# Comparing nanobody variants against a Dickeya NIPSNAP protein

The target was a NIPSNAP family protein from Dickeya: MMSVFQLRTYTLKTAAAASQYAEIWYRHIESLKLFHIATHGVFRPQENDRQVVALVSYADGVDIQATTLAYMSSDAFHADMAGFEMAMIENVEETQLVALPASPLQ

The starting nanobody, numbered sequentially rather than by an antibody scheme, was: EVQLLESGGGEVQPGGSLRLSCAASGFTSSKYFDSWYRQAPGKQREWVSHILQDGSTRYAESVKGRFTISRDNAKNTLYLQMSSLRAEDTAVYYCARFGFSGPTSFGVWGQGTLVTVKP

Modelled complex:
């Protein structure tokens, strides 16, 4: 069984929006579980105060694009985003990753 | 170039109806969903409704039973049928498309169309 990992880098229009979105990720950690998406870490880059970085994983064989769209259109996602202006998310970079043999994270 | 263009806004009396349109062009992604948002004066932009590619729809509680989202795939056009309009529905209405298009998966937004419900 091999999970597929994804590094997600969110760039926000302002540093204040990035701080707000980082707080929202406390809620995303739990709501993502409803879609069988595991969160392995959420981070703030030290050199860019407009970004939030999350490492997540999906079960083997999952259609990642379809799952992400289902999550983003869910009631749980909309509840997480309450009070946050969605347009403040400037872009999201996604890098798909496969764990190397013996990587501590599998 | 990707573009979303809203139209159909205007002034209406309370209890009236309007139909908003959002024409999409330049998109190449096959996986996406479309949404309507609105922004009342002095307020943050809030979600109104979305429609998935399989035709399933969802609505914010404040508009359920009054608004209907639909999509004409042949015309690549998203609609919002608004009825029983109230003063609190006064806002700039934006359409947005969310989906994968290369390394970024953020929304594309239209420029908005103003709906004014006269008191």
């Amino acid at each position: 069984m091999m999970s597929v990992f994804q590094l997600r880098t969110y760039t926000l229009k302002t540093a204040a929006a990035a701080s707000q979105y980082a707080e929202i990720w406390y809620r995303h950690i739990e709501s993502l579980k409803l879609f069988h998406i595991a969160t392995h870490g959420v981070f703030r880059p030290q050199e860019n105060d407009r970004q939030v970085v999350a490492l997540v994983s999906y079960a083997d064989g999952v259609d990642i694009q379809a799952t992400t769209l289902a999550y983003m259109s869910s009631d749980a996602f909309h509840a997480d985003m309450a009070g946050f202006e969605m347009a403040m998310i400037e872009n999201v970079e996604e890098t798909q990753l496969v764990a190397l043999p013996a990587s501590p994270l599998q | 170039e990707v573009q979303l263009l809203e139209s159909g806004g205007g002034e209406v009396q309370p209890g009236g109806s309007l139909r908003l349109s959002c024409a999409a062009s330049g998109f190449t992604s096959s996986k996406y969903f479309d949404s309507w948002y609105r922004q009342a004066p002095g307020k943050q932009r809030e979600w109104v409704s979305h429609i998935l590619q399989d035709g399933s729809t969802r609505y914010a509680e404040s508009v359920k039973g009054r608004f209907t989202i639909s999509r004409d795939n042949a015309k690549n056009t998203l609609y919002l049928q608004m009825s029983s309009l109230r003063a609190e529905d006064t806002a700039v209405y934006y359409c947005a498309r969310f989906g994968f298009s290369g390394p970024t998966s953020f929304g594309v937004w239209g420029q908005g169309t103003l709906v004014t419900v006269k008191p």

All structures and outcomes described here were computed, and remain predictions untested by experiment.

## CDR3 and the target's methionines

The G107F change seemed to help predicted binding a great deal. Gly107, in the binder's CDR3 loop, had no side chain to offer and made no consistent contact with the target. Phenylalanine reached the target's Met72 and Met86, both on helices. Nearby, the binder's Phe98 gave up target Met86 and picked up Thr68, while the binder's Lys31 gained contact with target Ala66 and Leu69.

Methionine side chains are flexible and nonpolar, and they mold well around an aromatic ring, so the gain probably came from covering this hydrophobic patch. The mutant became the incumbent, the best design so far and the base for further substitutions.

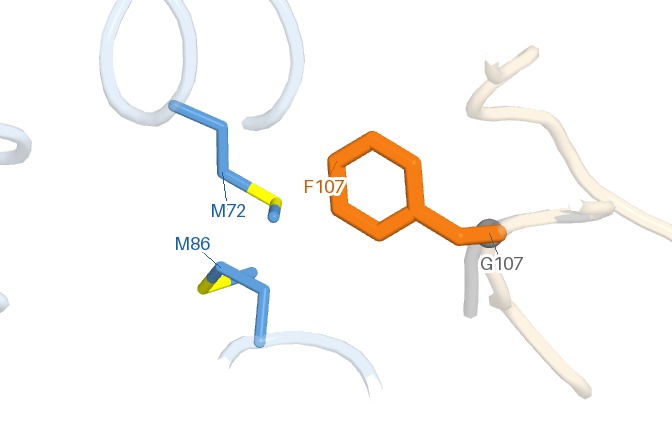
G107F beside the target's Met72 and Met86, with the old side chain in gray, the new one in orange and target residues in blue. Only one of the repeated predictions is pictured each time, with dashes for its possible hydrogen bonds; only those that persist from model to model count as bonds in the text.

Applied to this binder, F100Q+S105N was predicted to be highly detrimental to binding. Both positions lie in CDR3. Phe100 had rested against Gln65, Thr68 and Leu69 on a target helix. Ser105 had paired its backbone with that of Val92 on a target strand, and had also hydrogen bonded to target Glu94.

The mutant could not be placed reliably on the target, leaving no new contacts to interpret. Trading a packed ring for a polar amide was a plausible cost, but the effects of the two substitutions could not be separated.

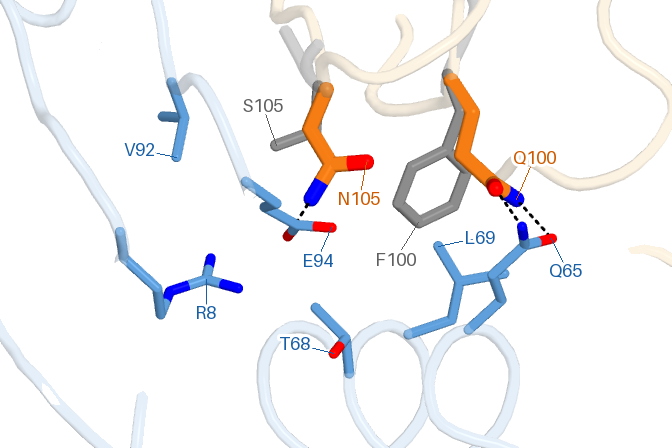
F100Q+S105N with the target's Gln65, Thr68, Leu69, Val92 and Glu94.

## CDR1, CDR2 and their neighbors

The R58K+F106R mutant was likely a tighter binder than the incumbent. In CDR2, Lys58 kept the salt bridge that arginine had made with the target's Asp75. In CDR3, Arg106 lay against the target's Asn91, as phenylalanine had. The binder's Lys31 lost contact with target Ala66.

These contacts did not explain the gain. A positive side chain may have suited a target strand carrying Glu90, Glu93 and Glu94, although no new salt bridge appeared and neither substitution was tried alone. Both were carried forward.

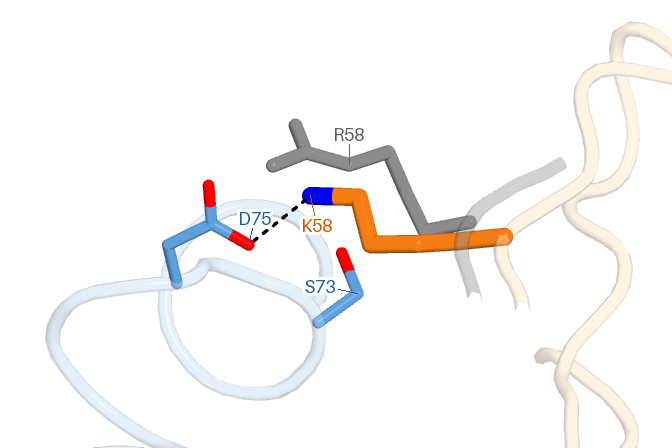
R58K with the target's Ser73 and Asp75.

F33M was likely an improvement. In CDR1, Phe33 had touched the target's Leu69, Met72 and Ser73, and methionine kept Met72 and Ser73 while letting go of Leu69. The binder's Leu52 now met target Ser73, and its Lys31 regained target Ala66. A backbone hydrogen bond between binder Arg45 and target Glu85 disappeared, as did the contact between binder Phe98 and target Thr68.

A slimmer, more flexible side chain may have let the neighboring loops settle more comfortably against the helix, even though it touched less of the target itself. F33M joined the incumbent.

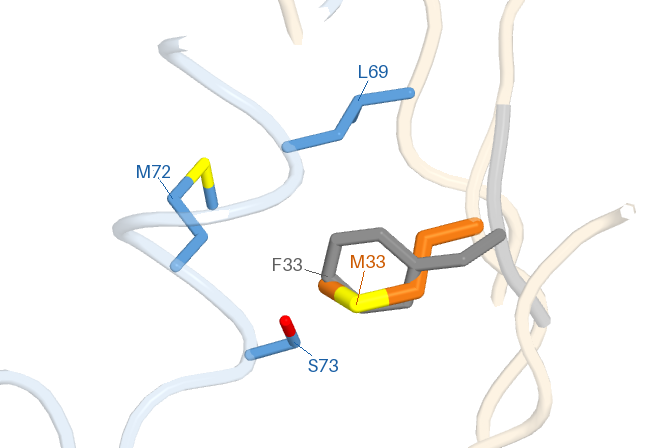
F33M with the target's Leu69, Met72 and Ser73.

Engineered into the incumbent, L52N was predicted to loosen binding. This CDR2 leucine had leaned on the target's Ser73, and asparagine formed a hydrogen bond to that serine instead. The binder's Lys58 also gained contact with target Ser74.

A new hydrogen bond is not automatically a gain, because both partners must give up bonds to water to form it. Here it may have been worth less than the leucine's packing. Leu52 stayed.

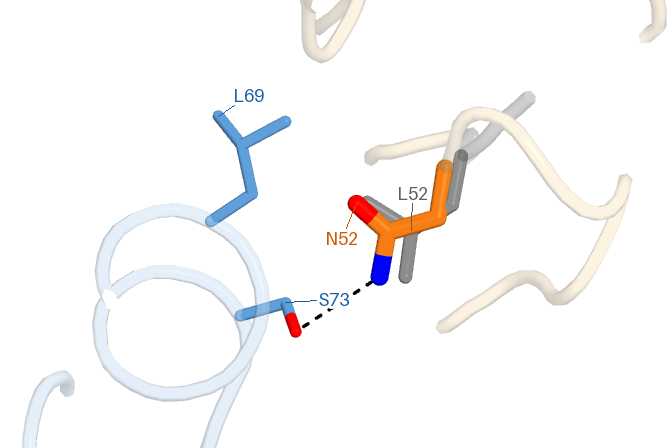
L52N with the target's Leu69 and Ser73.

For K31V+F100P, the verdict was a probable impairment, and a large one. In CDR1, Lys31 had formed a salt bridge with the target's Asp63 and lain against Gln65 and Ala66, while the binder's Phe100 had covered the adjoining stretch of helix.

No dependable bound arrangement emerged for the mutant. Valine cannot supply the charge, and proline both removes the aromatic ring and restricts the loop's backbone, so either could have done the damage. Neither was kept.

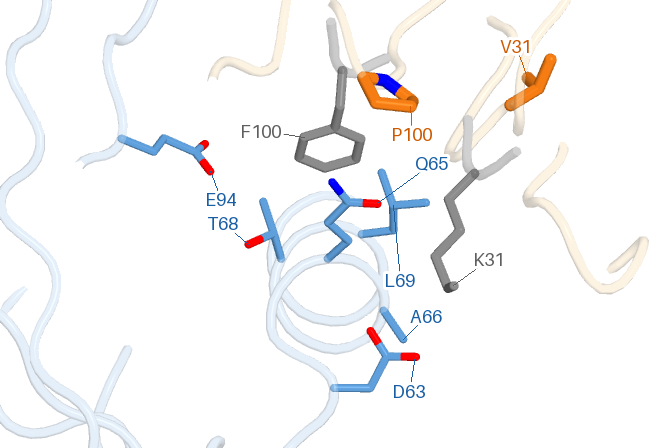
K31V+F100P laid onto the incumbent's pose, with the target's Asp63, Gln65, Ala66, Thr68 and Leu69.

## CDR3 along the target's strand

The P103H change seemed to do nothing to predicted binding. Pro103 in CDR3 had made a hydrogen bond from its backbone to the backbone of the target's Glu94, and histidine made the same bond. A contact between main chains can survive a very different side chain, which probably explained the tie. The incumbent kept its proline.

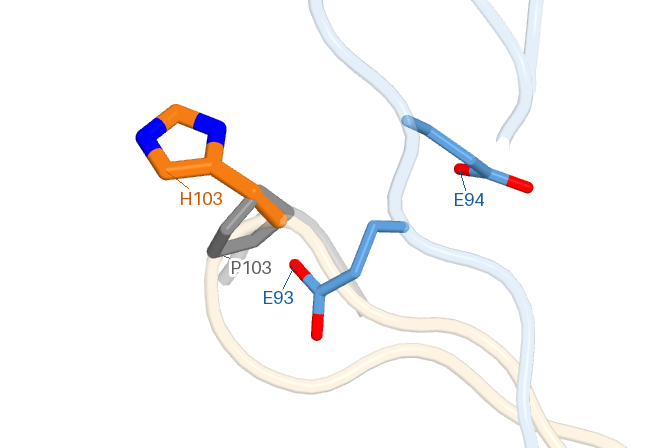
P103H with the target's Glu93 and Glu94.

At the next binder position, T104M was predicted to be neutral for binding. Thr104 had sat against the target's Asn91 and Glu93 and hydrogen bonded to Glu93. Methionine preserved the packing but lost the bond. Either that bond contributed little or the longer side chain made up for it, and the incumbent was unchanged.

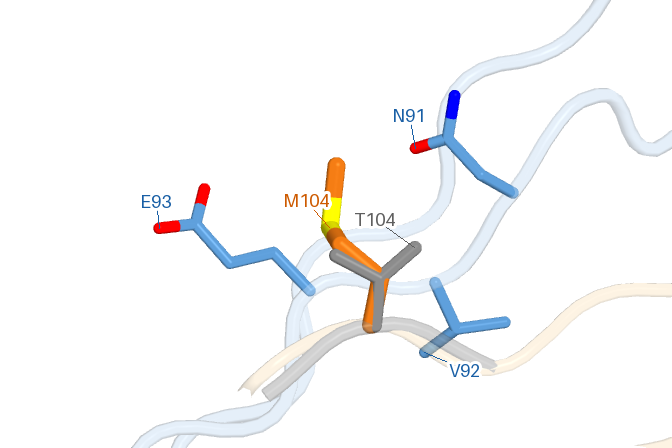
T104M with the target's Asn91, Val92 and Glu93.

The T104S mutant was likely on par with the incumbent. Serine made the opposite trade, keeping the hydrogen bond to target Glu93 while losing the packing against Asn91 and Glu93. The binder's Arg106 also came away from target Asn91. Together with the methionine result, this suggested that neither kind of contact at position 104 was essential by itself. Threonine remained.

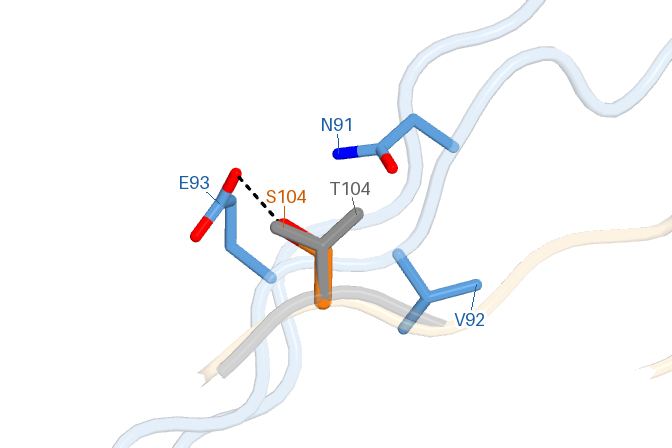
T104S with the target's Asn91, Val92 and Glu93.

## The helix face and the strand beside it

F100N was likely a major setback. Where the binder's Phe100 had spread across the target's Gln65, Thr68 and Leu69, asparagine only grazed Gln65. With no second substitution involved, the loss could be assigned to position 100. A short polar side chain presumably could not cover the leucine, or the nonpolar parts of the glutamine and threonine, as the ring had. Phe100 was retained.

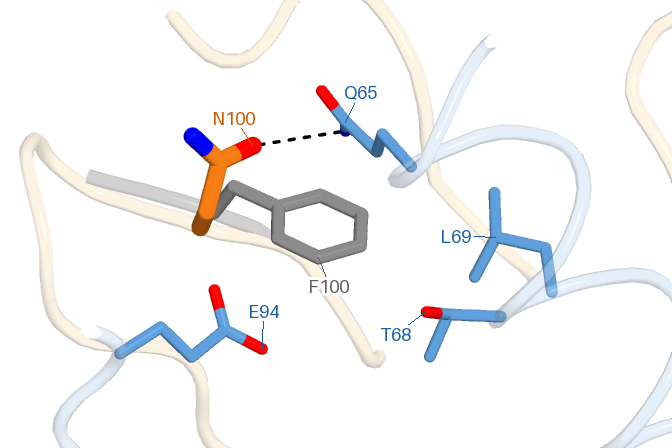
F100N with the target's Gln65, Thr68, Leu69 and Glu94.

Built into the incumbent, F98V was predicted to weaken binding sharply. Phe98 in CDR3 had contacted the target's Leu69 and Met72, but valine reached only Met72. In the framework, the binder's Arg45 exchanged its packing against target Glu85 for a backbone hydrogen bond. Valine is hydrophobic too, so the likely trouble was its size and shape, which may have left space unfilled against the helix. The mutant was set aside.

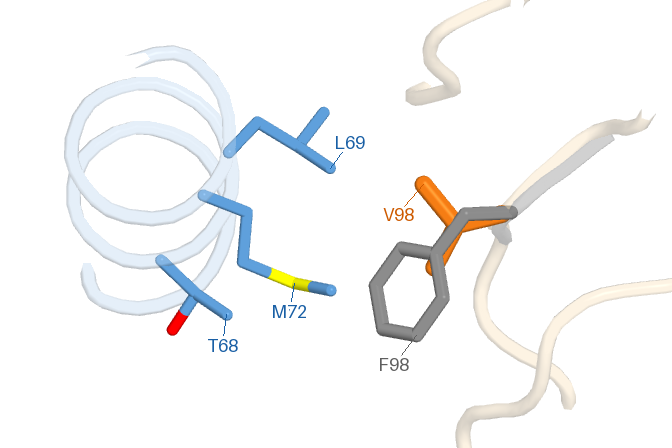
F98V with the target's Thr68, Leu69 and Met72.

P103N came out as a probable wash. Asparagine held the same main-chain hydrogen bond with the target's Glu94, although the binder's Thr104 no longer packed against target Glu93. With proline, histidine and asparagine all faring alike, position 103 appeared to contribute mainly through its backbone. The incumbent stood.

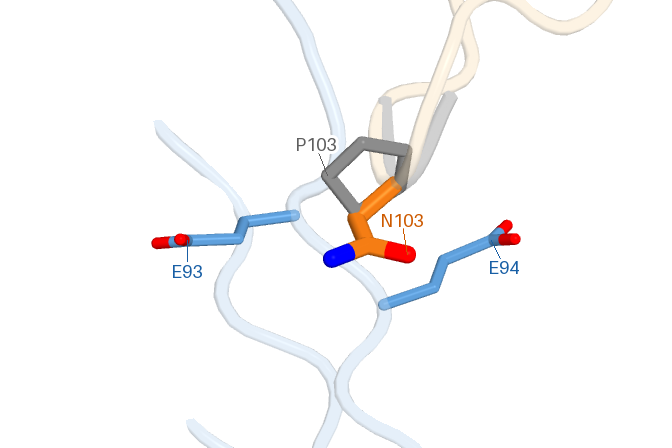
P103N with the target's Glu93 and Glu94.

The M33Y+K58H change seemed to hurt predicted binding badly. The binder's Tyr33 kept methionine's contacts with target Met72 and Ser73, added Leu69, and hydrogen bonded to the Met72 backbone. Its His58, however, lost the salt bridge to target Asp75 and found no lasting partner.

Elsewhere, the binder's Arg45 and His50 gained hydrogen bonds involving backbone atoms with target Glu85 and Ser73, respectively, and its Phe98 reached target Thr68. Binder Lys31 and Leu52 lost the contacts with target Ala66 and Ser73 that had arrived with F33M. Histidine is shorter than lysine and mostly uncharged at neutral pH, so the missing salt bridge was a reasonable suspect, but so was the return of a bulky ring at position 33. Neither substitution was adopted.

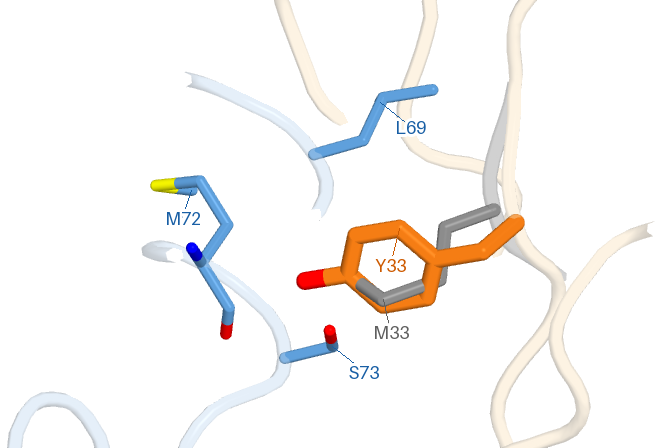
M33Y with the target's Leu69, Met72 and Ser73.

Applied to the incumbent, F100Y+S105D was predicted to be very harmful to binding. The binder's Tyr100 still met the target's Gln65 and Thr68, but touched Glu94 in place of Leu69. Its Asp105 lost serine's hydrogen bonds to target Val92 and Glu94 and pressed a negative charge against that glutamate. Binder Thr104 and Arg106 both left target Asn91, and Thr104 lost its bond to target Glu93.

The pattern suggested that charge repulsion had loosened CDR3 from the strand, though the tyrosine's added hydroxyl could also have contributed. The pair was dropped.

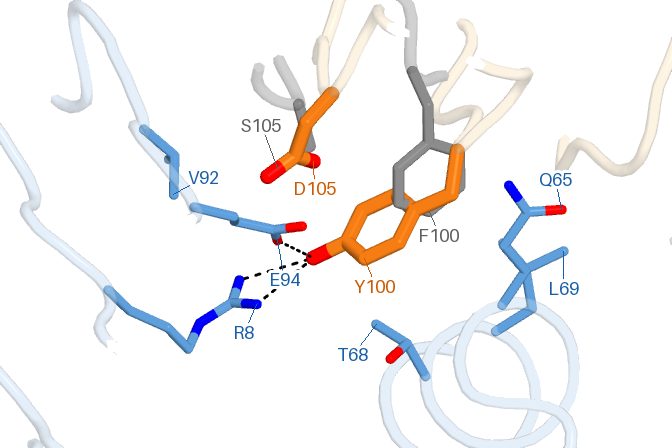
F100Y+S105D with the target's Gln65, Thr68, Leu69, Val92 and Glu94.

The F98M mutant was likely a looser binder than the incumbent. Methionine touched the target's Leu69 and Met72 just as the binder's Phe98 had, so the contacts alone did not account for the decline. It was a milder loss than with valine, which fitted the idea that reach mattered here and that a broad, rigid ring filled the space better than a flexible chain. Phe98 stayed.

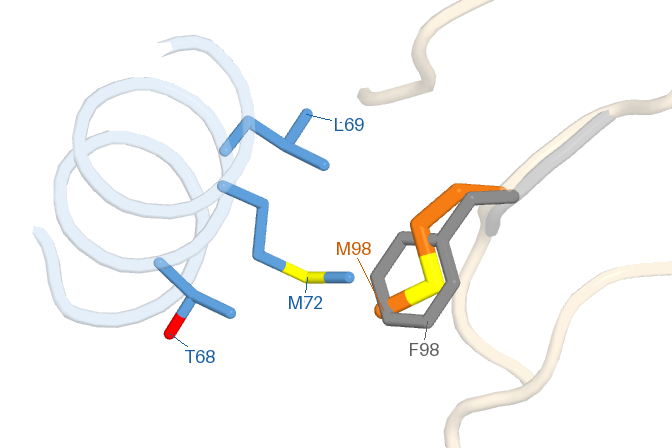
F98M with the target's Thr68, Leu69 and Met72.

F100I was likely a large step backward. Isoleucine kept the ring's contacts with the target's Gln65 and Leu69 but missed Thr68. The binder's Lys31 also lost target Ala66, and its Thr104 lost target Asn91. Being hydrophobic was apparently not enough at position 100, where a smaller, branched side chain seemed a poor replacement for a flat aromatic face. The incumbent held.

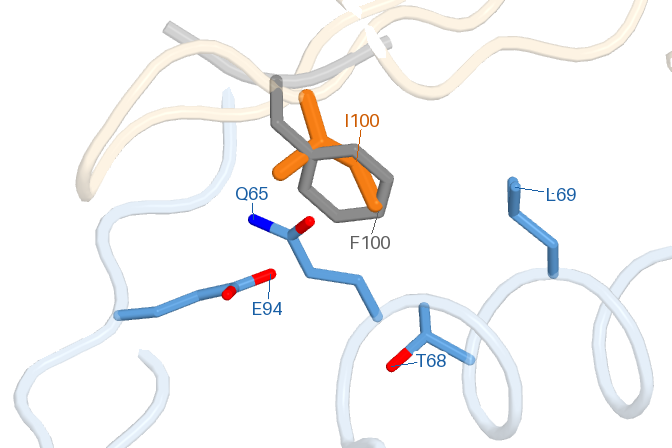
F100I with the target's Gln65, Thr68, Leu69 and Glu94.

Introduced into the incumbent, F100V+R106H was expected to loosen binding greatly. The binder's Val100 touched only target Gln65, giving up Thr68 and Leu69, and its His106 lost arginine's contact with target Asn91 without settling on another. Binder Thr104 lost both its packing with target Asn91 and its bond to Glu93, while binder Phe98 gained target Thr68.

The result matched the other replacements of Phe100, although histidine's share of the loss was unknown. Neither substitution was carried forward.

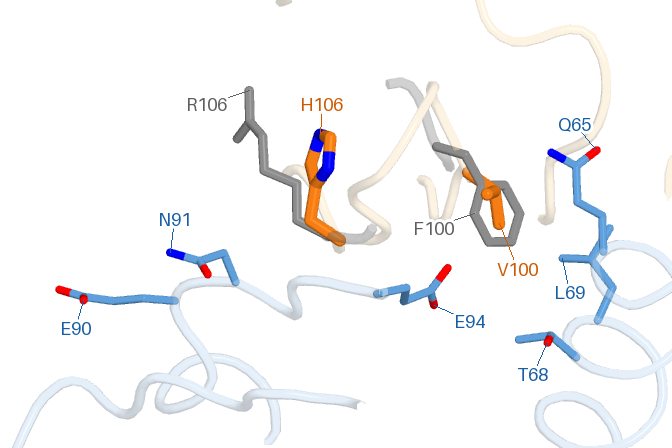
F100V+R106H with the target's Gln65, Thr68, Leu69, Glu90, Asn91 and Glu94.

## The whole interface

The best design overall carried F33M+R58K+F106R+G107F. It ranked far above the starting nanobody in predicted binding, and its interface was modelled with confidence.

Its sequence was: EVQLLESGGGEVQPGGSLRLSCAASGFTSSKYMDSWYRQAPGKQREWVSHILQDGSTKYAESVKGRFTISRDNAKNTLYLQMSSLRAEDTAVYYCARFGFSGPTSRFVWGQGTLVTVKP

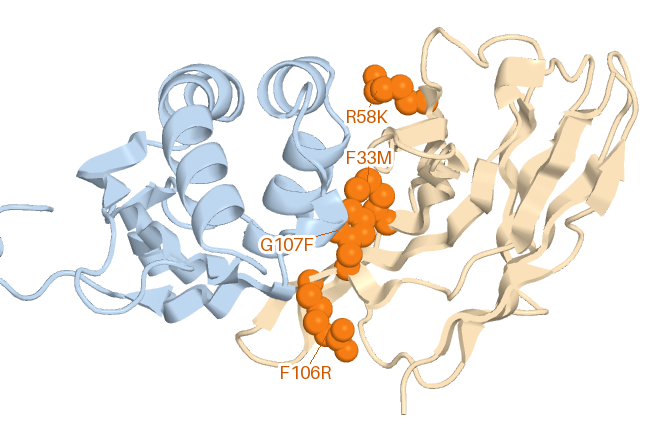
The whole final complex, with the target in pale blue, the binder in pale orange and the side chains that differ from the start as orange spheres.

Above all, the predictions favored phenylalanines in CDR3 against the target's helices. The binder's Phe107 covered target Met72 and Met86, its Phe98 met target Leu69 and Met72, and its Phe100 spanned target Gln65, Thr68 and Leu69. Smaller or more flexible side chains at 98 and 100 fared worse even when hydrophobic. Rings were not preferred everywhere, though: binder position 33 did better with methionine than with phenylalanine. At 52, leucine's packing beat asparagine's hydrogen bond.

Around that core, the favored design placed lysines at 31 and 58 opposite the target's Asp63 and Asp75, and arginine at 106 beside the acidic strand. Along that strand, it kept main-chain hydrogen bonds from binder positions 103 and 105, with a small, neutral serine at 105. The evidence for positions 31, 58, 105 and 106 was less direct, because they changed only in paired substitutions. Positions 103 and 104 tolerated every replacement tried and looked like the safest places to vary.

For this target, the predictions favor keeping the CDR3 rings, the flanking salt bridges and the backbone pairing, and avoiding small or polar side chains in the hydrophobic core and, more tentatively, a negative charge next to the target's Glu94.